Student: The target is the molybdopterin converting factor large subunit from Eggerthellaceae, perhaps one domain of it.
Target sequence: MTDTLAENQKDQNLLPIPILESSSAEPNMHLWLTEAKKDSLAPFVGMYLTHNGVVRATPKRIVRPESSTNNASEVEEESRKVVAVDFTYDKQKLAQALQEACAWEGVYYVRAWLNEGTVPVGDSLMYILIGADIRPHAVDALTKLVETIKTKIVTETELYHL
Starting binder, 65 residues: NMSPEDEVAYKLFLSEGAAEALKSDDIDAIREYMEMIKDDIDKDLFYKKLYMRLEIRLEKLEAEQ

Co-folded model of the target and the binder:
Amino acid sequence: MTDTLAENQKDQNLLPIPILESSSAEPNMHLWLTEAKKDSLAPFVGMYLTHNGVVRATPKRIVRPESSTNNASEVEEESRKVVAVDFTYDKQKLAQALQEACAWEGVYYVRAWLNEGTVPVGDSLMYILIGADIRPHAVDALTKLVETIKTKIVTETELYHL
Amino acid sequence: NMSPEDEVAYKLFLSEGAAEALKSDDIDAIREYMEMIKDDIDKDLFYKKLYMRLEIRLEKLEAEQ
Repeated sequence: MTDTLAENQKDQNLLPIPILESSSAEPNMHLWLTEAKKDSLAPFVGMYLTHNGVVRATPKRIVRPESSTNNASEVEEESRKVVAVDFTYDKQKLAQALQEACAWEGVYYVRAWLNEGTVPVGDSLMYILIGADIRPHAVDALTKLVETIKTKIVTETELYHL
Repeated sequence: NMSPEDEVAYKLFLSEGAAEALKSDDIDAIREYMEMIKDDIDKDLFYKKLYMRLEIRLEKLEAEQ
């Protein structure tokens, strides 16, 4: 039973198809970077950029710039601590978004992992890895891709401590 | 001539087929996908990058024979 490593390496050479990890295991970012550098287009990459979305104890409404409280019940609700997030995503929309990101100028490698289910504070909701030729292309790609994921692909509901 | 929706579906089809060819190191399939898209590589970066990925792998496989 010695072929597990070879099978993992072969699966991870699939490009331009986006690499979507199993939701059952949180990724190892050192391994992700090692594998990205073995990709056929790795010689065109000048930087790798990663994003790790994590559950915060503070409600989203409190940290947004337009979050303001207009009444006592909203203030009381916003004082409560988040304990977990119910998190789901549309797998087909994600695959399409990753494929589109792989075609963007200067982008040569895209990998994503998204969690599913009830995710406690401190645990990861997602990881994204971008390999791009130069930093501006990497930053722009990550910003655009994460925005698309959060606004069009995922559904998240904060759960509170009672 | 292709609608935007049809082109998205076509690109997903190409991505899946080419990924399988690359995963299995199927030289004949790799060549077939390269031939299918060679006239499209100047249309946008999806086709150009897919062609580059197929070409680079094909060259390595042929050098190892």
Every structure and every change in binding discussed here is a model's prediction, not the result of an experiment.

Student: The first trial makes two replacements in the binder's helix 3: arginine 53 to tryptophan and isoleucine 56 to tyrosine. Arg53 forms a salt bridge with the target's Asp39, hydrogen-bonds to the backbone of Tyr108 and lies against Leu15, Pro16 and Leu41. Ile56 rests on the target's Ser40. Up, down, or flat: predicted binding after both?

Tutor: Down, so the starting design remains the current lead. The model finds no placement for the variant that it trusts, so new contacts can't be read. Tryptophan carries no charge to pair with Asp39, which may contribute, but the two replacements can't be separated.

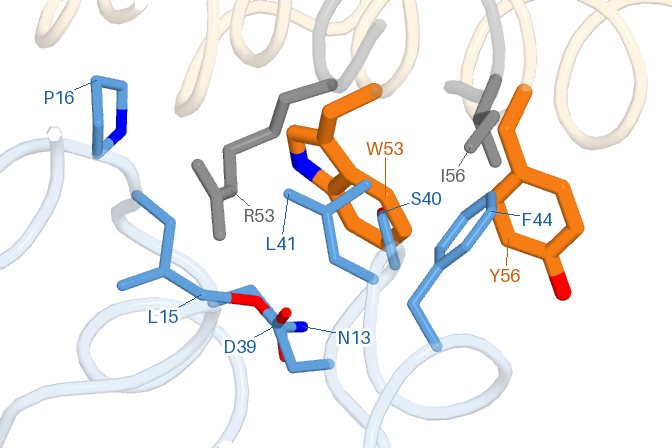
Arginine 53 to tryptophan and isoleucine 56 to tyrosine, laid onto the earlier pose, with old side chains gray, new ones orange, and target residues including Asp39, Ser40 and Leu41 blue. Here and below, any dashes link polar atoms that lie close in one sampled model; the discussion ignores those that don't recur across predictions.

Student: The next trial pairs glutamate 16 to methionine, in helix 1, with arginine 53 to methionine. Glu16 has no lasting contact with the target; Arg53 has the contacts just described. So if I introduce both, does predicted binding go down?

Tutor: Yes, it is expected to drop, and the lead stays. Again the model can't settle on a reliable pose. Methionine can cover greasy neighbors but can't form a salt bridge, so losing the pairing with Asp39 is a plausible cause. The change at 16 came along too, so that remains unproven.

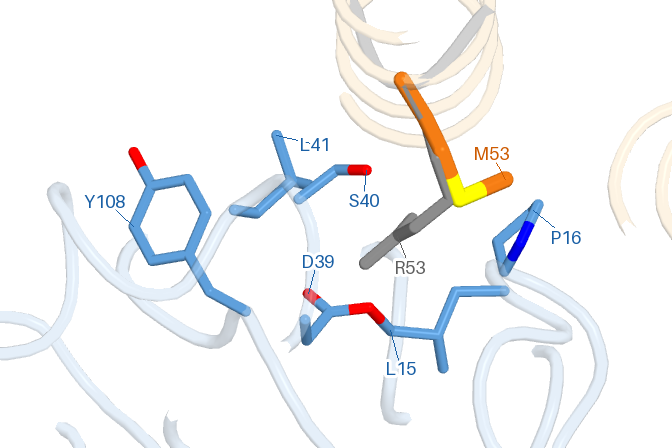
Arginine 53 to methionine, laid onto the earlier pose, near the target's Leu15, Pro16, Asp39, Ser40, Leu41 and Tyr108.

Student: Now a single replacement, leucine 45 to phenylalanine, at the helix 3 position where Leu45 sits against the target's Ala103. Rate it on predicted binding: helps, hurts, or neutral?

Tutor: Helps, by a large margin, and this design becomes the current lead. Phe45 reaches across Ala103, Trp104, Glu105, Gly106, Val107 and Tyr108, and its backbone hydrogen-bonds with that of Ala103. Nearby, the binder's Asp44 and Phe46 now also rest on Ala103. Some contacts go: Val8 leaves Gln96, and Arg53 exchanges its bond to the Tyr108 backbone for one to Ser40. The likely reason for the gain is size, since a broad aromatic ring covers more of this stretch than leucine does.

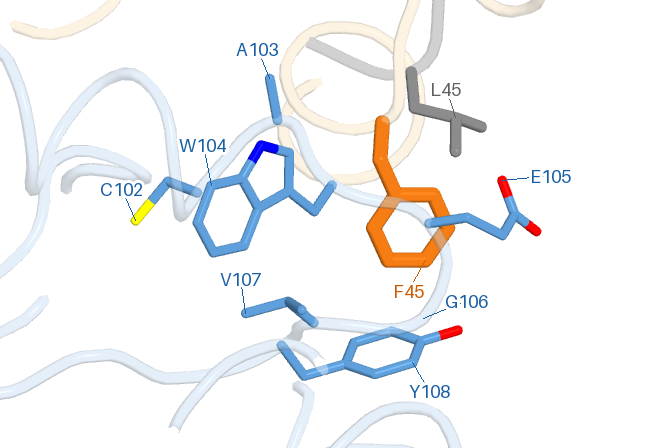
Leucine 45 to phenylalanine, with the target's Cys102 through Tyr108.

Student: On the new lead, take lysine 23 to arginine, near the end of helix 1. Lys23 only grazes the target's Leu14. Up, down, or flat: predicted binding after that?

Tutor: Flat, so the lead is unchanged. Arg23 has no lasting contact with the target. The replacement keeps the positive charge at a spot that contributes little, which probably explains the small effect.

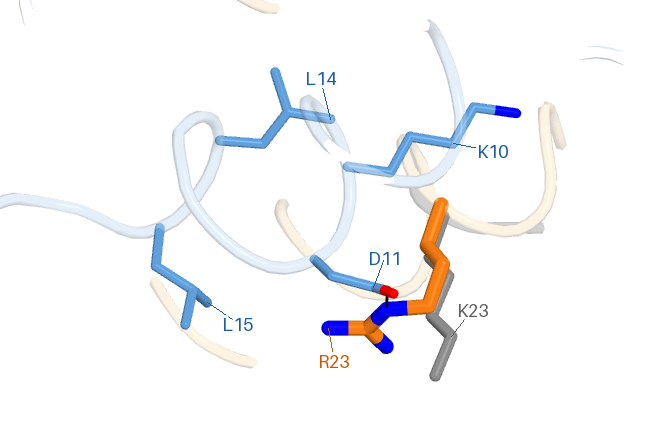
Lysine 23 to arginine, near the target's Lys10, Asp11, Leu14 and Leu15.

Student: Next, two replacements in helix 3: phenylalanine 45 back to leucine, and arginine 57 to lysine. Phe45 spans Ala103 to Tyr108, while Arg57 sits near the target's Lys10, positive beside positive. So if I introduce both, does predicted binding go down?

Tutor: Yes, it is modelled to drop a long way, and the lead stays. No dependable pose emerges. Leucine is smaller and lacks the ring, which fits the large gain seen when phenylalanine 45 arrived alone. Lysine 57 keeps the same charge as arginine, but its share of the loss is untested.

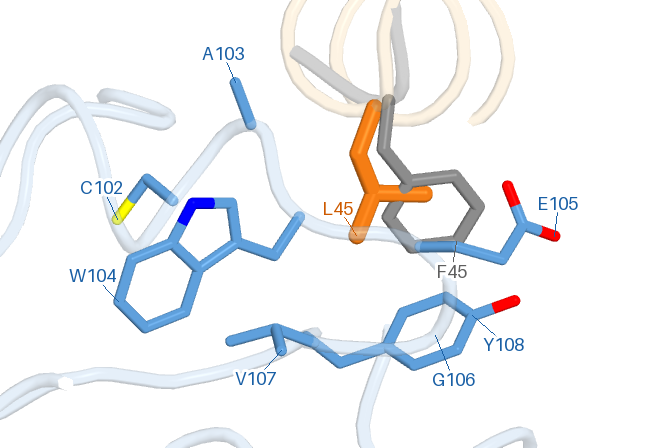
Phenylalanine 45 to leucine, laid onto the earlier pose, with the target's Cys102 through Tyr108.

Student: Back to helix 1, with valine 8 to phenylalanine and leucine 12 to glutamine. In the current lead, neither old residue has a lasting contact with the target. Rate the pair on predicted binding: helps, hurts, or neutral?

Tutor: Helps, clearly, and the double variant becomes the current lead. Phe8 settles against the target's Ala95, Gln96 and Gln99, and its backbone hydrogen-bonds to Gln99. Gln12 merely brushes Gln99, while the binder's Lys11 now lies along it. The larger side chain at 8 probably matters, but this trial alone can't divide the credit.

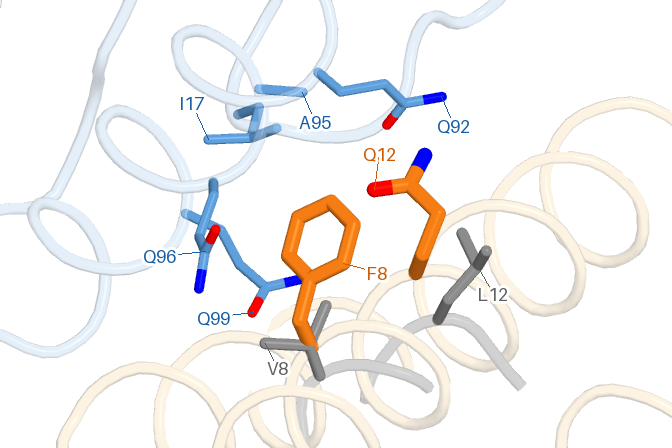
Valine 8 to phenylalanine and leucine 12 to glutamine, near the target's Ile17, Gln92, Ala95, Gln96 and Gln99.

Student: On that lead, try phenylalanine 13 to tyrosine, also in helix 1. Phe13 has no steady target contact. Up, down, or flat: predicted binding after that?

Tutor: Flat, and the lead stays. Tyr13 doesn't meet the target either, so the added hydroxyl has nothing there to work on.

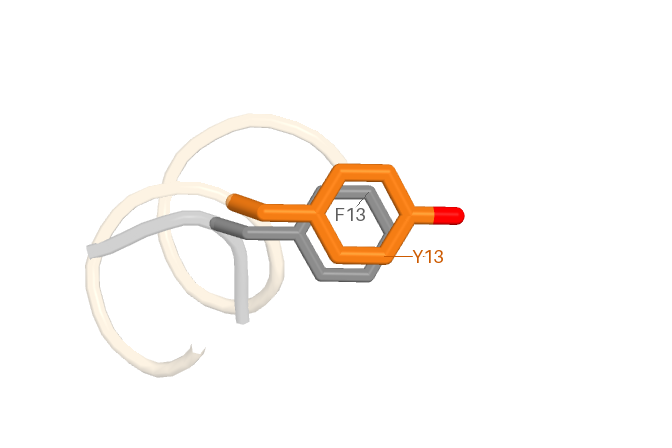
Phenylalanine 13 to tyrosine, with no target residue close enough to be drawn.

Student: Two more in helix 1: lysine 11 to arginine and lysine 23 to arginine. Lys11 lies along the target's Gln99; Lys23 just skims Gln9. So if I introduce both, does predicted binding go down?

Tutor: Yes, it is predicted to fall, and the lead stays. Arg11 still covers Gln99, and Arg23 moves to a light touch on Leu14. Elsewhere, Asp44 loses Ala103 and Phe45 loses its backbone bond to Ala103. Both replacements keep their charge, so charge doesn't explain the loss, and the contacts don't show what sets it off.

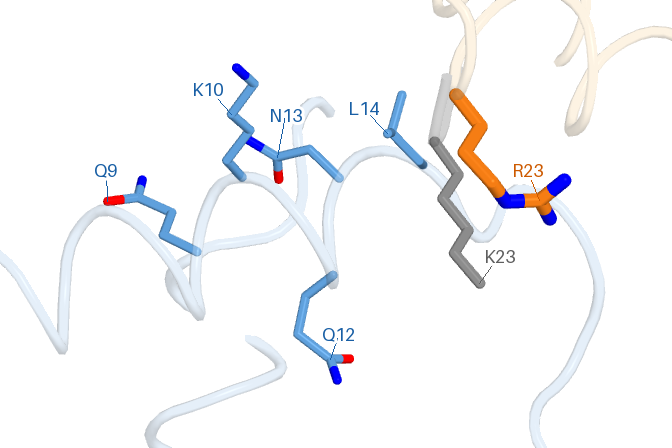
Lysine 23 to arginine, from the paired trial, near the target's Gln9, Lys10, Gln12, Asn13 and Leu14.

Student: Then lysine 23 to arginine by itself, on the same lead, where Lys23 skims Gln9. Rate it on predicted binding: helps, hurts, or neutral?

Tutor: Neutral, so the lead holds. Arg23 keeps no steady contact, as on the previous lead. That points to arginine 11, alone or in combination with arginine 23, as the source of the preceding loss.

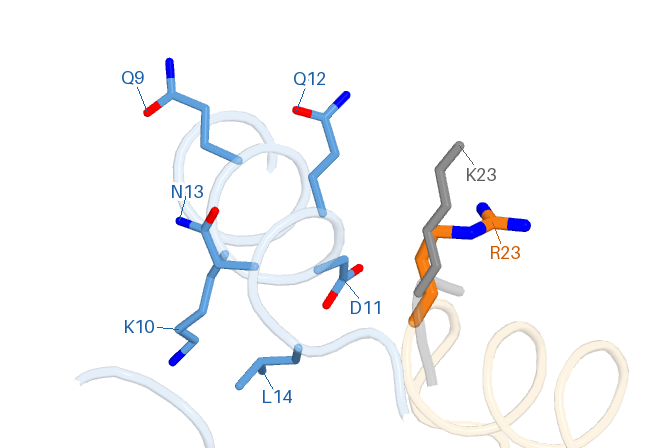
Lysine 23 to arginine alone, near the target's Gln9 through Leu14.

Student: Now phenylalanine 8 to methionine together with phenylalanine 46 to tyrosine. Phe8 covers Ala95, Gln96 and Gln99, with a backbone bond to Gln99. Phe46, in helix 3, touches Cys102 and Ala103 and shares a backbone bond with Cys102. Up, down, or flat: predicted binding after both?

Tutor: Down, and the lead stays. Met8 keeps Gln96, Gln99 and the backbone bond but loses Ala95. Tyr46 touches Pro16 and Ala103, without the bond to Cys102. Methionine lacks an aromatic ring, a possible factor, though either replacement could be responsible.

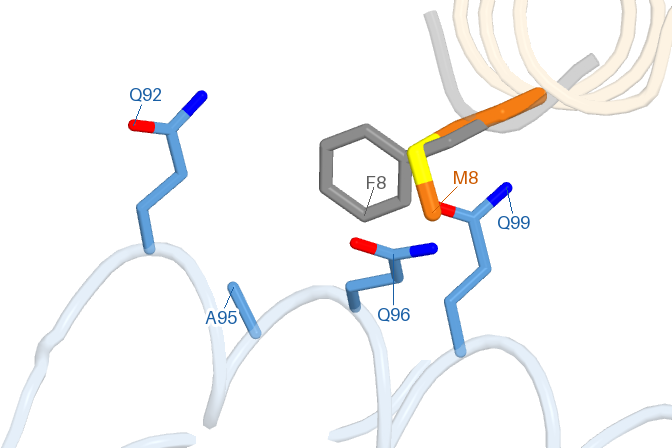
Phenylalanine 8 to methionine, from the paired trial, near the target's Gln92, Ala95, Gln96 and Gln99.

Student: In helix 3, methionine 52 to glutamine. Met52 nestles against the target's Leu41 and Phe44. So if I introduce it, does predicted binding go down?

Tutor: Yes, it is computed to drop, and the lead stays. Gln52 only skims Leu41 and Tyr108 and loses Phe44. A polar side chain is probably a poor match for this greasy patch.

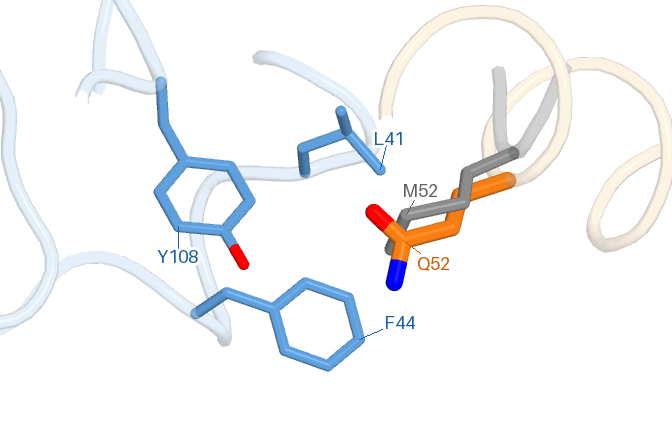
Methionine 52 to glutamine, near the target's Leu41, Phe44 and Tyr108.

Student: Lysine 11 to serine, alone this time, where Lys11 lies along Gln99. Rate it on predicted binding: helps, hurts, or neutral?

Tutor: Hurts, badly, and the lead stays. Ser11 gains a hydrogen bond to Gln99, yet Phe8 loses its backbone bond to that residue, and the contacts of Asp44 and the backbone bond of Phe45 at Ala103 go too. Serine is much shorter than lysine, so it probably can't provide the same cover.

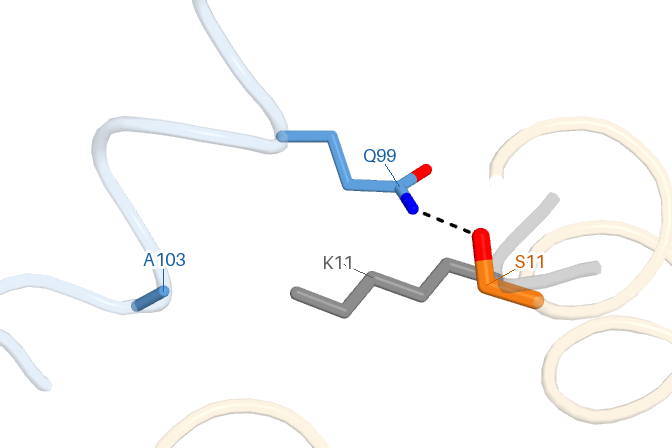
Lysine 11 to serine, near the target's Gln99 and Ala103.

Student: Lysine 49 to phenylalanine, in helix 3. Lys49 touches Leu41, Val107 and Tyr108, and its side chain hydrogen-bonds to the backbone of Cys102 and Val107. Up, down, or flat: predicted binding after that?

Tutor: Down, by a wide margin, and the lead stays. The model offers no pose worth trusting. Phenylalanine's side chain can't make hydrogen bonds like lysine's, which likely accounts for much of the loss.

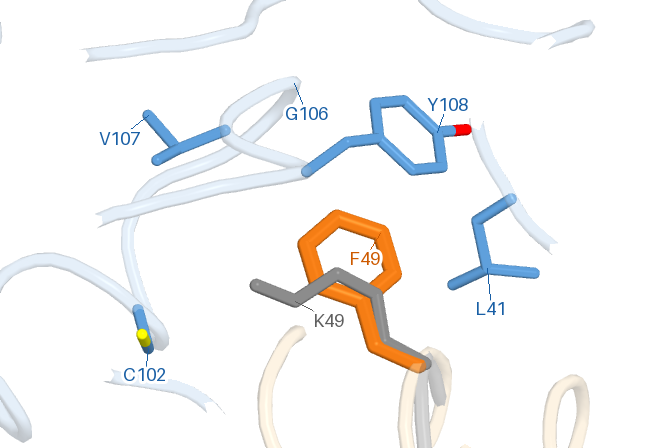
Lysine 49 to phenylalanine, laid onto the earlier pose, near the target's Leu41, Cys102, Gly106, Val107 and Tyr108.

Student: Serine 15 to proline in helix 1, with aspartate 25 to alanine in the following loop. Ser15 lightly touches Pro16 and Ile17; Asp25 grazes Gln9. So if I introduce both, does predicted binding go down?

Tutor: Yes, a steep drop is predicted, and the lead stays. The whole pose shifts: Phe8 loses Ala95, Gln96 and its bond to Gln99, while the binder's Tyr10, Phe13 and Leu14 pick up new neighbors. Proline tends to disrupt helices, a likely suspect, but alanine 25 came with it.

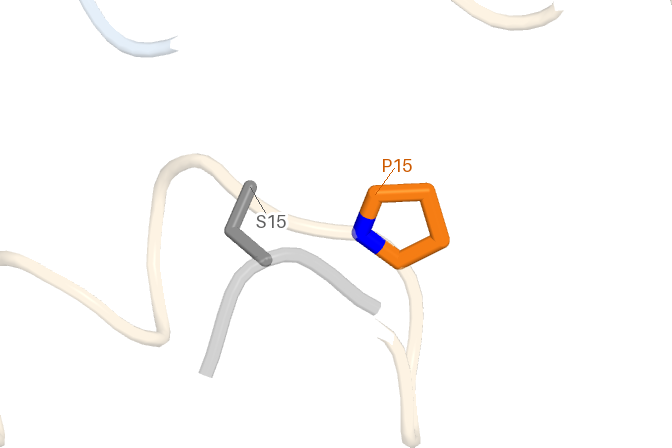
Serine 15 to proline, with the old binder laid onto the new pose and no target residue close enough to be drawn.

Student: Glutamate 7 to aspartate, in helix 1, with arginine 53 to histidine. Glu7 brushes Gln99. Arg53 now pairs with Asp39, hydrogen-bonds to Ser40 and touches Leu41. Rate the pair on predicted binding: helps, hurts, or neutral?

Tutor: Hurts, and the lead stays. Asp7 still brushes Gln99. His53 keeps the bond to Ser40 and touches Leu15, Pro16 and Leu41, but the salt bridge to Asp39 is gone. That lost charge pairing is the likelier cause, though the trial doesn't isolate it.

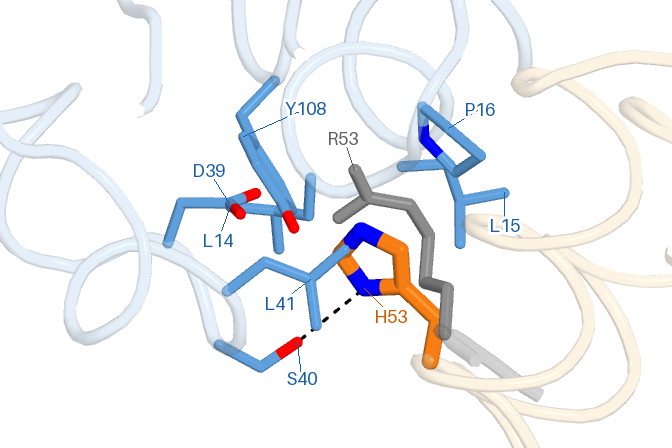
Arginine 53 to histidine, near the target's Leu14, Leu15, Pro16, Asp39, Ser40, Leu41 and Tyr108.

Student: Finally for position 8, phenylalanine to methionine alone, where Phe8 covers Ala95, Gln96 and Gln99. Up, down, or flat: predicted binding after that?

Tutor: Down, and the lead stays. Met8 keeps only Gln96, losing Ala95, Gln99 and the backbone bond. With nothing else changed, this supports the aromatic ring as the better fit here.

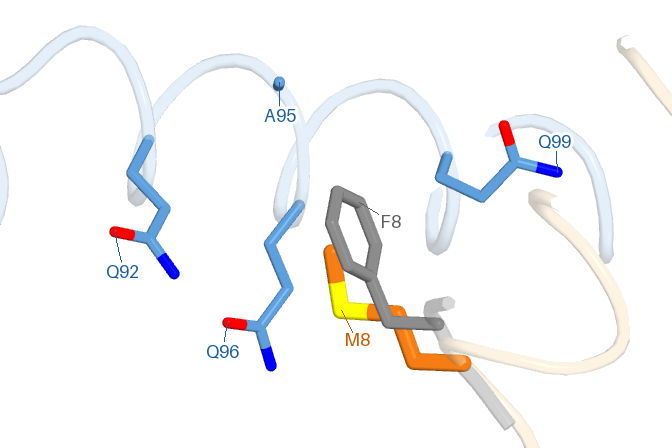
Phenylalanine 8 to methionine alone, near the target's Gln92, Ala95, Gln96 and Gln99.

Student: Which design ends up best?

Tutor: The one carrying phenylalanine 45, phenylalanine 8 and glutamine 12, predicted to bind far better than the start.
Final sequence: NMSPEDEFAYKQFLSEGAAEALKSDDIDAIREYMEMIKDDIDKDFFYKKLYMRLEIRLEKLEAEQ

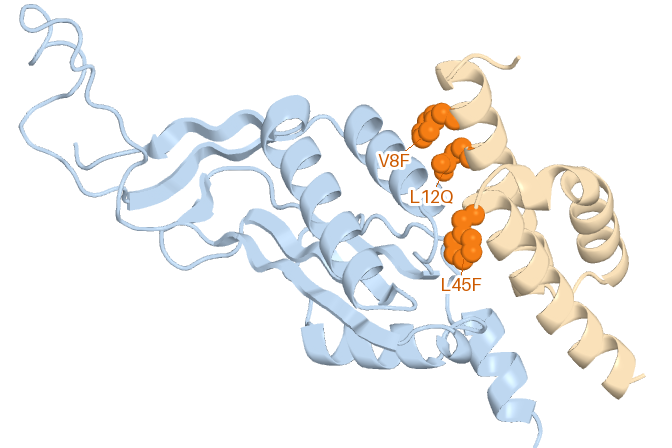
The whole final complex, target pale blue and binder pale orange, with the side chains that differ from the start as orange spheres.

Student: So what does this target want from a binder?

Tutor: The predictions favor a large aromatic at 45, spread over Ala103 to Tyr108, and another at 8, against Ala95, Gln96 and Gln99. Position 52 wants a greasy side chain for Leu41 and Phe44. Position 49 wants lysine, whose side chain can bond to the target's backbone; phenylalanine fails there. Position 11 also favors lysine: serine is much worse, and arginine looks unhelpful, though it was only tried beside arginine 23. Arginine at 53 seems valuable for pairing with Asp39, since tryptophan, methionine and histidine all came with losses, but each had a partner replacement. Phenylalanine 46 and glutamine 12 were never tested alone, so their worth is open. Positions 13 and 23 tolerate the mild swaps tried. What to avoid is shrinking the aromatics, putting polar groups against the greasy patch, giving up the charge at 53 and, more tentatively, placing proline within helix 1.